The target is the archaeal molybdopterin-guanine dinucleotide biosynthesis adapter protein MobB: MSRSPAEMKRQPLCVVGPSDSGKTTFLESLIDHLSTVGQVGTIKSIHHDIEPDTPGKDTYRHRQAGAETVVGVTPSLSFQISTNGKADTEDEADILEAIVSDLKTNGYQFILIEGFHASSYPKFILSDGGEADLTAYDVSPPVVGRTTRQEVDSEAIASAIIDGTLFQ

We start from this 77-residue minibinder: GKKGYYVLVSMAASINPDGSVRGTMTINISPSDEPDALDDEEVDAAIDDAFDEFMRFIRIVQAAADNAAADSDDDSN

Co-folded model of the target and the binder:
Amino acid sequence: MSRSPAEMKRQPLCVVGPSDSGKTTFLESLIDHLSTVGQVGTIKSIHHDIEPDTPGKDTYRHRQAGAETVVGVTPSLSFQISTNGKADTEDEADILEAIVSDLKTNGYQFILIEGFHASSYPKFILSDGGEADLTAYDVSPPVVGRTTRQEVDSEAIASAIIDGTLFQ
Amino acid sequence: GKKGYYVLVSMAASINPDGSVRGTMTINISPSDEPDALDDEEVDAAIDDAFDEFMRFIRIVQAAADNAAADSDDDSN
């Protein structure tokens, strides 16, 4: 059988927790473990904390000139920047759902989401083991796991994603 | 406020049969009236950050592909 029941149980996974809880490091480790097993897609809201000095400069100029969609392509990489200036009713949850649907349609078996504690997708909570106020962001069910930066076992969690047992 | 936005970034990658990586990034910028919405300057910074993160994402996937190939060669013999 080419698809197991475990593969049919697999869902997009939200990784949630306070800013300095190690979410990015954990996600990068999951990507490392999962990407040789199947196609990986990630989704995140961007945090503003970096001074720009980067390759997106021409794309930036096109957006400032009023272009609503900008596309770039190299032989191995492509990107698209879309500005929806007329979104009357679109909220972030609807945008998230559309992105997830697109990734699934394109055959991405593993979808990792940074944040979105209020979404309906399974959450894995990562804390820094300290004073993180876990109740401050009201994590919506389902919650499939919790760990700390110091105790995280990315390989074990990746294995549970692969065989689907994380989502039971 | 009028000039607030959500910025959502999706990044996707796959490993080609020859071990090379193909990657795609999409940045969605949509109006928001939430208190933590980004203004225009923050959106521009978020775009720059997204490109940095995309390159990091691709390097991670490429490293994973390289390591898997090396492990396979060693284990085969």
């Amino acid at each position: 059988m080419s698809r197991s029941p475990a593969e049919m149980k697999r869902q997009p996974l939200c990784v949630v927790g306070p800013s300095d809880s190690g979410k990015t490091t954990f996600l990068e480790s999951l990507i490392d473990h999962l990407s040789t097993v199947g196609q990986v897609g990630t989704i995140k809201s961007i945090h503003h904390d970096i001074e720009p000095d980067t390759p997106g400069k021409d794309t930036y100029r096109h957006r400032q000139a009023g272009a609503e969609t900008v596309v770039g392509v190299t032989p191995s990489l492509s990107f698209q920047i879309s500005t929806n200036g007329k979104a009357d009713t679109e909220d972030e949850a609807d945008i998230l759902e559309a992105i997830v649907s697109d990734l699934k349609t394109n055959g991405y078996q593993f979808i990792l989401i940074e944040g979105f504690h209020a979404s309906s997708y399974p959450k894995f909570i990562l804390s820094d083991g300290g004073e993180a106020d876990l109740t401050a962001y009201d994590v919506s069910p389902p919650v499939v796991g919790r760990t700390t930066r110091q105790e995280v076992d990315s390989e074990a969690i990746a294995s549970a994603i692969i065989d689907g047992t994380l989502f039971q | 406020g009028k000039k607030g936005y959500y910025v959502l970034v999706s990044m996707a990658a796959s490993i080609n049969p020859d071990g090379s990586v193909r990657g795609t990034m999409t940045i969605n910028i949509s109006p928001s009236d939430e208190p933590d919405a980004l203004d225009d300057e923050e959106v521009d910074a978020a775009i720059d950050d997204a490109f940095d993160e995309f390159m990091r994402f691709i390097r991670i996937v490429q490293a994973a592909a390289d390591n898997a190939a090396a492990d396979s060669d060693d284990d085969s013999n």

No measurements stand behind what follows; the structures and binding outcomes are all predictions.

Our first round is V7I/M11Y/I60M, and honestly, the prediction looks like a big step backward. In the starting binder, Val7 and Met11 on the first strand make backbone hydrogen bonds to MobB's Ile46 and Thr42, while Ile60 on the helix rests against MobB's Glu28, Ile31 and Asp32. The mutant can't be placed reliably on the target, and we can't tell which change is responsible.

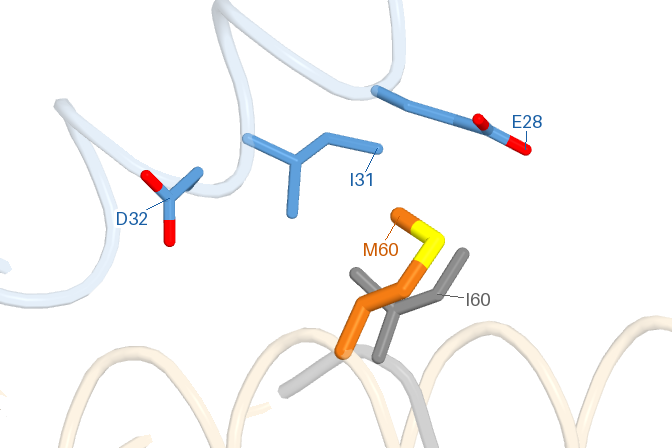
I60M is shown near MobB's Glu28, Ile31 and Asp32, with the old side chain gray, the new one orange and target residues blue. These views use one predicted model apiece and draw its polar contacts as dashes; only those that persist from model to model count as bonds in the text.

Back to the start for V9Y/D44E. If I had to sum up its prediction in a word, it'd be worse. The binder's Tyr9 keeps its strand pairing and adds packing against MobB's Lys44. On the helix, though, Asp44 had a salt bridge to MobB's Arg63 and contact with its Tyr60, and the longer glutamate has neither. Conserving a charge needn't conserve its interactions.

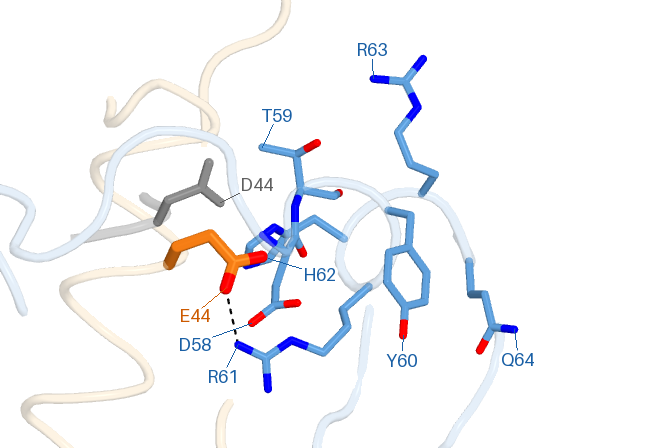
D44E is shown beside MobB's Thr59, Tyr60 and Arg63.

The M25V/A46M/R56H mutation severely compromises predicted affinity. The binder's Met25, on the second strand, pairs with the target backbone and leans on MobB's Phe79. On the binder's helix, Ala46 meets MobB's Ile46, and Arg56 grazes MobB's Glu28. With no dependable bound structure for the mutant, the cause stays open.

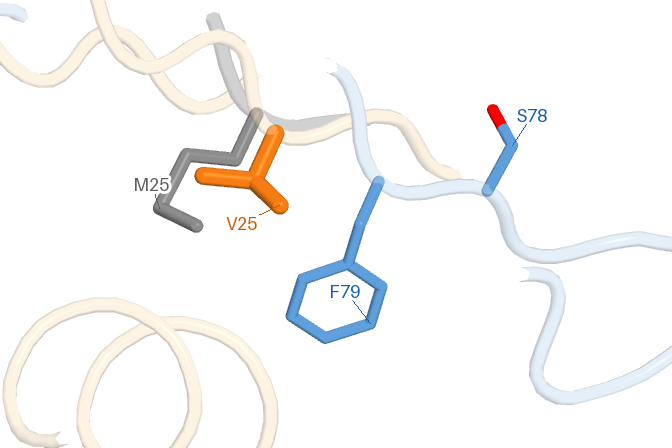
M25V is shown with MobB's Ser78 and Phe79.

L8I/E42Q renders the binder more potent at binding, as modelled. On the first strand, Ile8 still meets MobB's Glu92, Ile95 and Phe116, but trades its Leu96 and Ile99 for Ser45. Beta-branched side chains suit strands, which may help. On the helix, Gln42 only brushes MobB's Ile50, though the binder's Ala45 now packs there. Either change could matter, and both go forward in the best design so far.

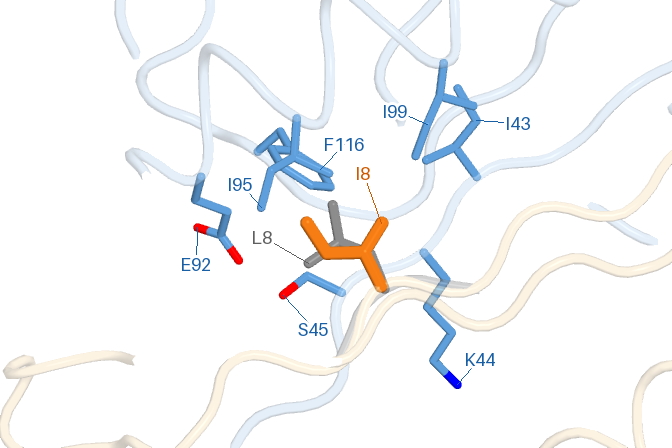
L8I is shown among MobB's Ser45, Glu92, Ile95, Ile99 and Phe116.

Next is T24S, and honestly, the computed result looks like a wash. Both side chains at this second-strand position only skim MobB's Ser78 here, so the methyl group seems to matter little. Threonine stays.

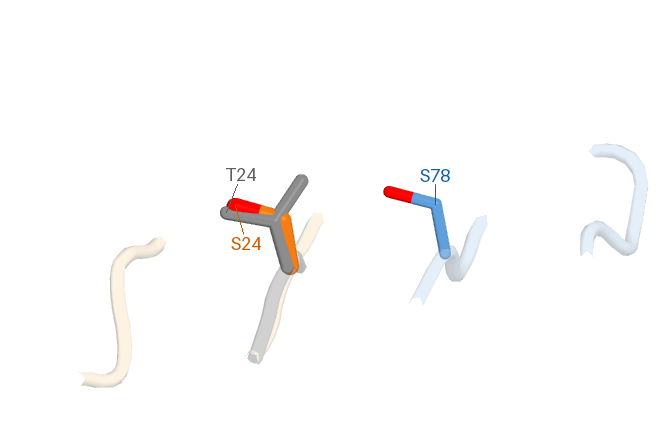
T24S is shown next to MobB's Ser78.

If I had to sum up the prediction for G23W, it'd be much worse. Tryptophan keeps the second strand's backbone bonds to MobB's Ser76 and Ser78, and adds packing on its Ser76 and Leu77. But on the first strand, the binder's Ala13 exchanges its pairing with MobB's Val40 for other partners. The bulk may be disturbing how the strands sit.

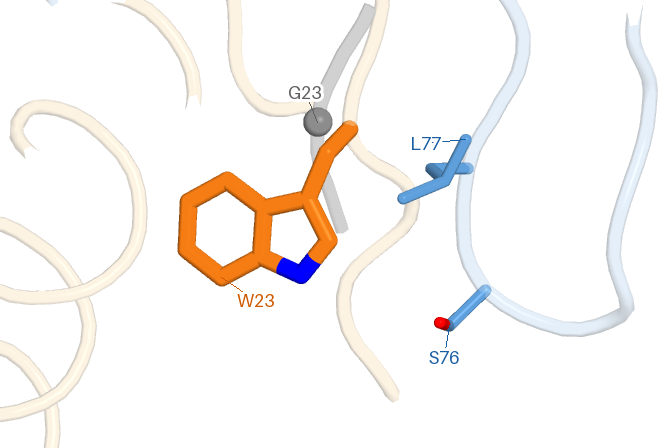
G23W is shown with MobB's Ser76 and Leu77.

The D48N mutation spares predicted affinity. The binder's helical Asp48 lies against MobB's Thr54, while asparagine makes only glancing contact from Thr54 to Gly56. This charge appears dispensable, but the change isn't kept.

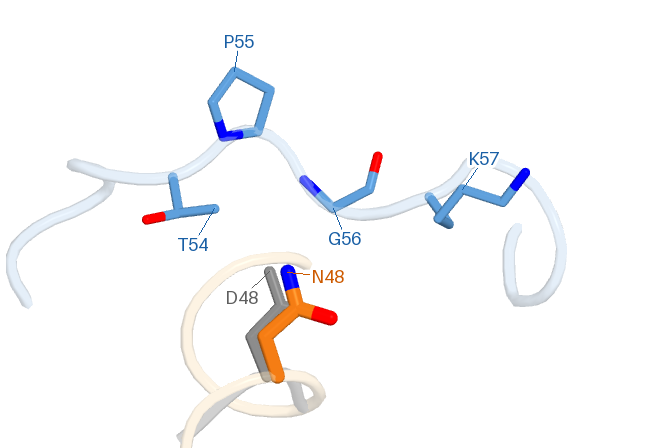
D48N is shown alongside MobB's Thr54 through Lys57.

I8K is predicted to render the binder far less potent at binding. Isoleucine was tucked against MobB's Ile95 and Phe116; with lysine, no convincing complex emerges. The likely problem is the cost of burying a charge among hydrophobic groups, even with MobB's Glu92 nearby.

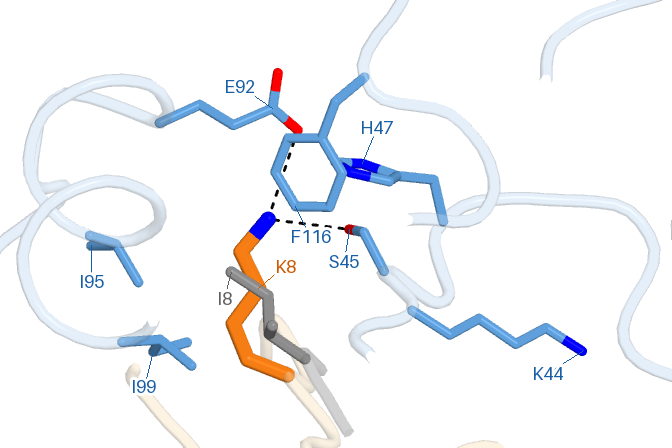
I8K is shown among MobB's Ser45, Glu92, Ile95 and Phe116.

Honestly, the modelled I60L mutant looks like a draw. On the helix, leucine keeps MobB's Glu28 and Ile31 but lets go of its Asp32. Elsewhere, the binder's Ile47 gains MobB's Tyr60 and Asp44 loses its bridge to MobB's Arg63, so that bridge may not be essential. We stay with isoleucine.

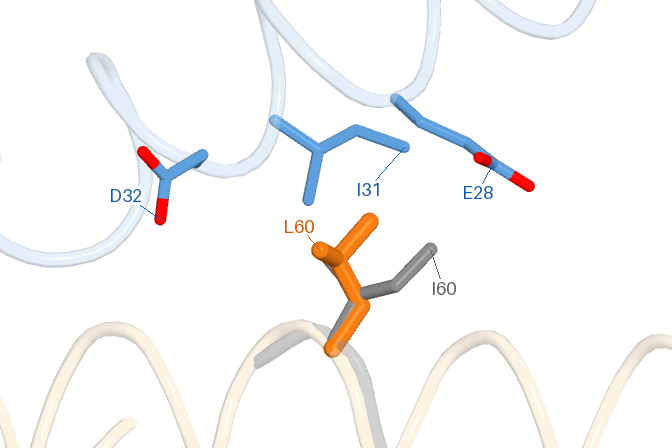
I60L is shown against MobB's Glu28, Ile31 and Asp32.

In a word, the prediction for G23A is neutral. The backbone bonds to MobB's Ser76 and Ser78 survive, although the binder's Phe54 and Met55 come off MobB's Leu77. There seems to be room for a methyl where tryptophan's rings were too much. Glycine remains.

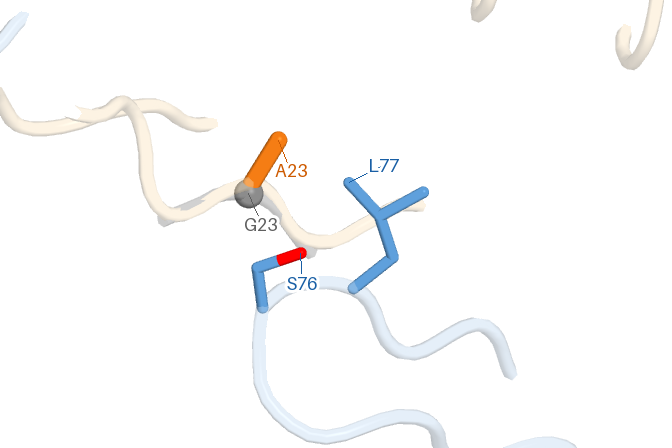
G23A is shown with MobB's Ser76 and Leu77.

The Y6R/V7I/V61I mutation compromises computed affinity. On the binder's first strand, Arg6 and Ile7 keep their predecessors' contacts with MobB's Glu92 and Ile46. On its helix, Ile61 reaches MobB's Ile31 as well as Ser35. The binder's Ile15 does leave MobB's Thr36, but these small shifts don't really explain the decline.

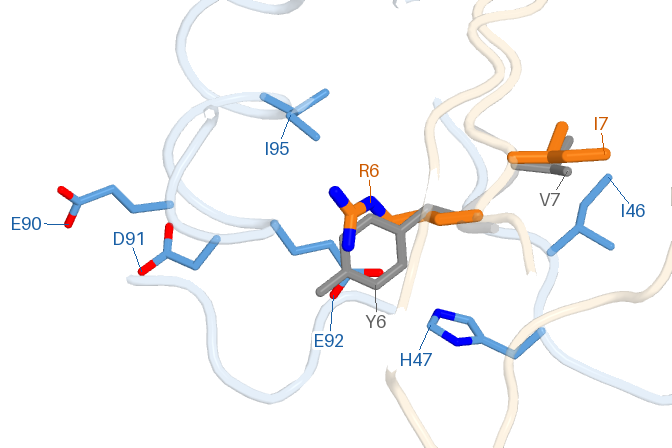
Y6R and V7I are shown near MobB's Ile46, His47 and Glu92.

S30Y should, by prediction, render the binder more potent. Serine, on the second strand, hardly reached the target, whereas tyrosine lies against MobB's Asn84 and Ile95. The binder's Asn28 and Ile29 also gain hydrogen bonds to that Asn84, suggesting that the ring steadies this end of the strand. Despite some packing lost elsewhere, Tyr30 joins the best design so far.

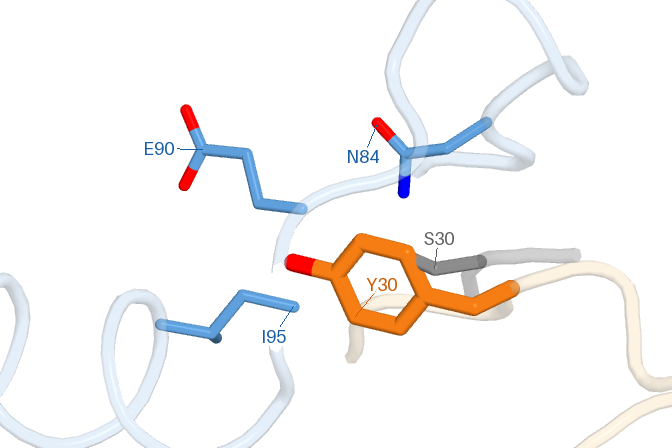
S30Y is shown with MobB's Asn84, Glu90 and Ile95.

Now S10L/S72A, whose prediction honestly looks like a wash. On the first strand, leucine settles against MobB's Ile99 and Leu103, where serine made little contact. The binder's helical position 72 has no lasting contact either way. The added packing brings no clear benefit, and neither change is kept.

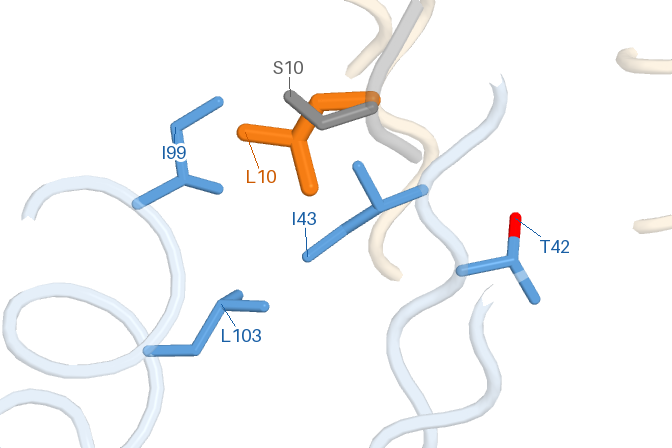
S10L is shown near MobB's Thr42, Ile43, Ile99 and Leu103.

If I had to sum up the modelled S10L/A45V/N67R in a word, it'd be better. The binder's Leu10 packs as it just did. On the helix, Val45 spans MobB's Ile50 and Pro52, where alanine met only the proline, and Arg67 replaces an unengaged asparagine with a salt bridge to MobB's Asp32. The previous round points toward the helix changes, without separating them. All three go forward.

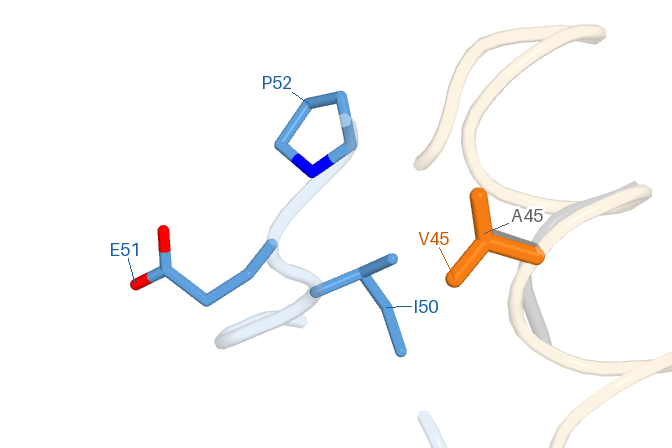
A45V is shown beside MobB's Ile50, Glu51 and Pro52.

The V7Y mutation sharply compromises predicted affinity. Tyrosine keeps the first strand's backbone bond to MobB's Ile46 and adds packing there. Yet the binder's Ile29, Tyr30 and Pro31 lose contacts at MobB's Asn84 and Gly85. Perhaps fitting a ring on one strand loosens the other.

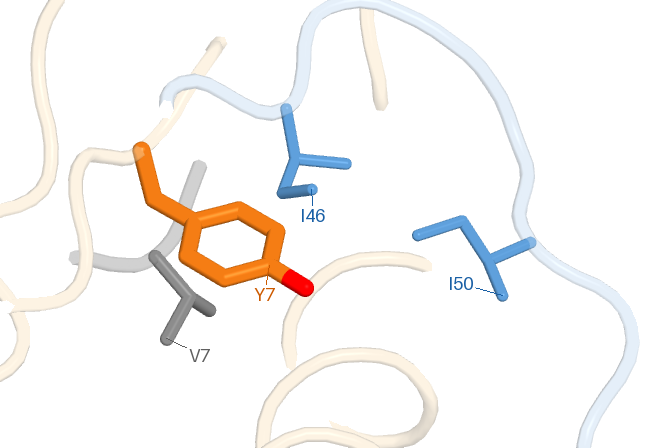
V7Y is shown with MobB's Ile46 and Ile50.

L10G renders the modelled binder far less potent at binding. Packing on MobB's Ile99 and Leu103 disappears, and the binder's Asn28 and Ile29 lose hydrogen bonds to MobB's Asn84. But remember, serine did about as well as leucine earlier, so lost packing is probably only part of it. Glycine's flexibility may also destabilize the strand.

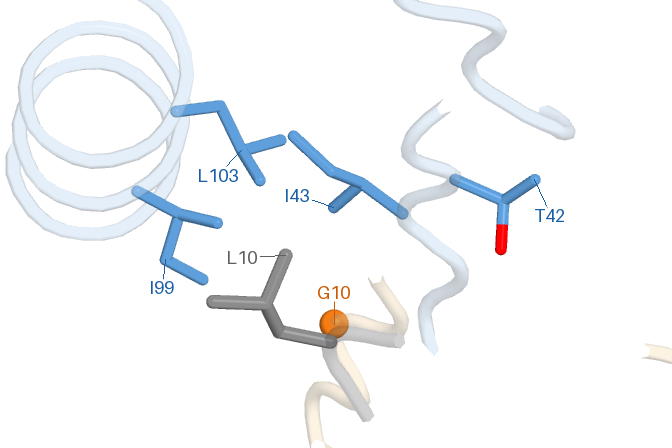
L10G is shown near MobB's Thr42, Ile43, Ile99 and Leu103.

Honestly, the prediction for Y30S/R56E/R67N looks like a long step backward. The binder gives up Tyr30's ring and both helical arginines, which bridged to MobB's Glu28 and Asp32, and it no longer docks convincingly. Two changes simply restore starting residues, so I suspect repulsion between the binder's Glu56 and MobB's Glu28, but nothing isolates that.

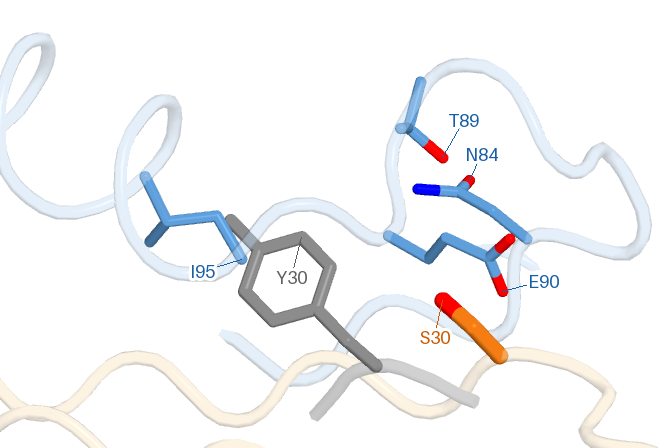
Y30S is shown among MobB's Asn84, Thr89, Glu90 and Ile95.

If I had to sum up the computed result for V9Y/V43E, it'd be much worse. The binder's Tyr9 adds packing on MobB's Lys44 and Ile46, and its helical Glu43 adds a salt bridge to MobB's Arg63. Meanwhile, the binder's Tyr6, Leu10 and Thr24 lose their holds on MobB's Glu92, Leu103 and Ser78. Both rounds with V9Y decline, though it never appears alone.

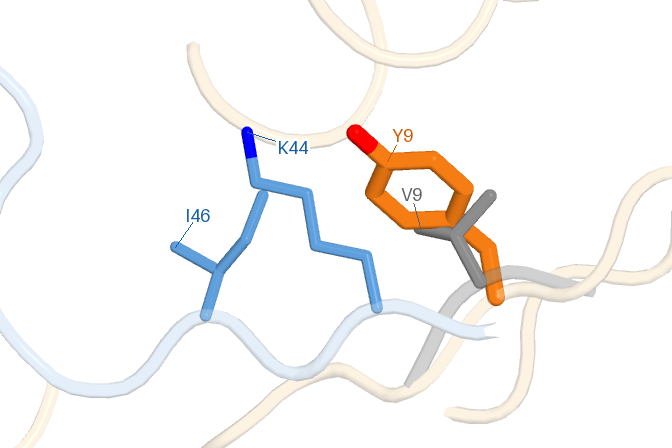
V9Y is shown with MobB's Lys44 and Ile46.

So the overall best carries L8I/S10L/S30Y/E42Q/A45V/N67R, with a confidently modelled interface and far better predicted binding than the start: GKKGYYVIVLMAASINPDGSVRGTMTINIYPSDEPDALDDEQVDVAIDDAFDEFMRFIRIVQAAADRAAADSDDDSN

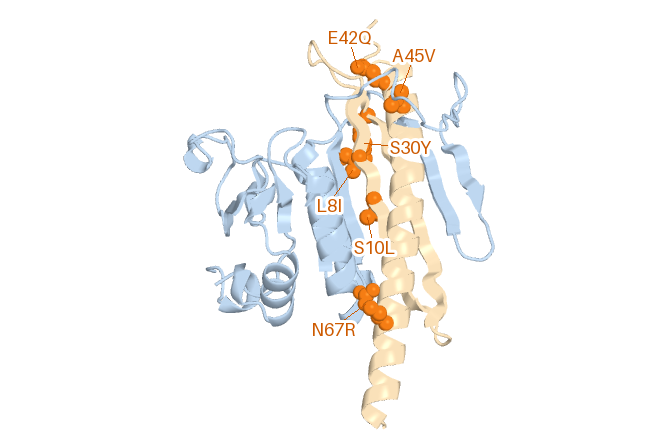
The final complex shows MobB in pale blue and the binder in pale orange, with side chains that differ from the start as orange spheres.

What does MobB want, then? The predictions favor two binder strands paired backbone to backbone with the target: positions 7 to 13 along MobB's Val40 to Ile46, and 23 to 29 along its Ser76 to Asn84. On those binder strands, they favor valines at 7 and 9, isoleucine at 8, a residue such as leucine at 10, something tiny at 23, and tyrosine at 30.

On the binder's helix, they favor hydrophobic side chains: Val45 against MobB's Ile50 and Pro52, Phe51 and Phe54 against its Phe79 and Leu77, and Phe57 and isoleucine or leucine at 60 against its Ile31. Around these, the best design sets arginines opposite MobB's Glu28 and Asp32, and acids opposite its Lys44, Lys57 and Arg63, though no bridge is shown to be essential.

The predictions argue against lysine at binder position 8, glycine at 10, and large rings at 7, 23 and probably 9. Each of those rings gains contacts locally while the strands lose others, so judge a change by the whole interface.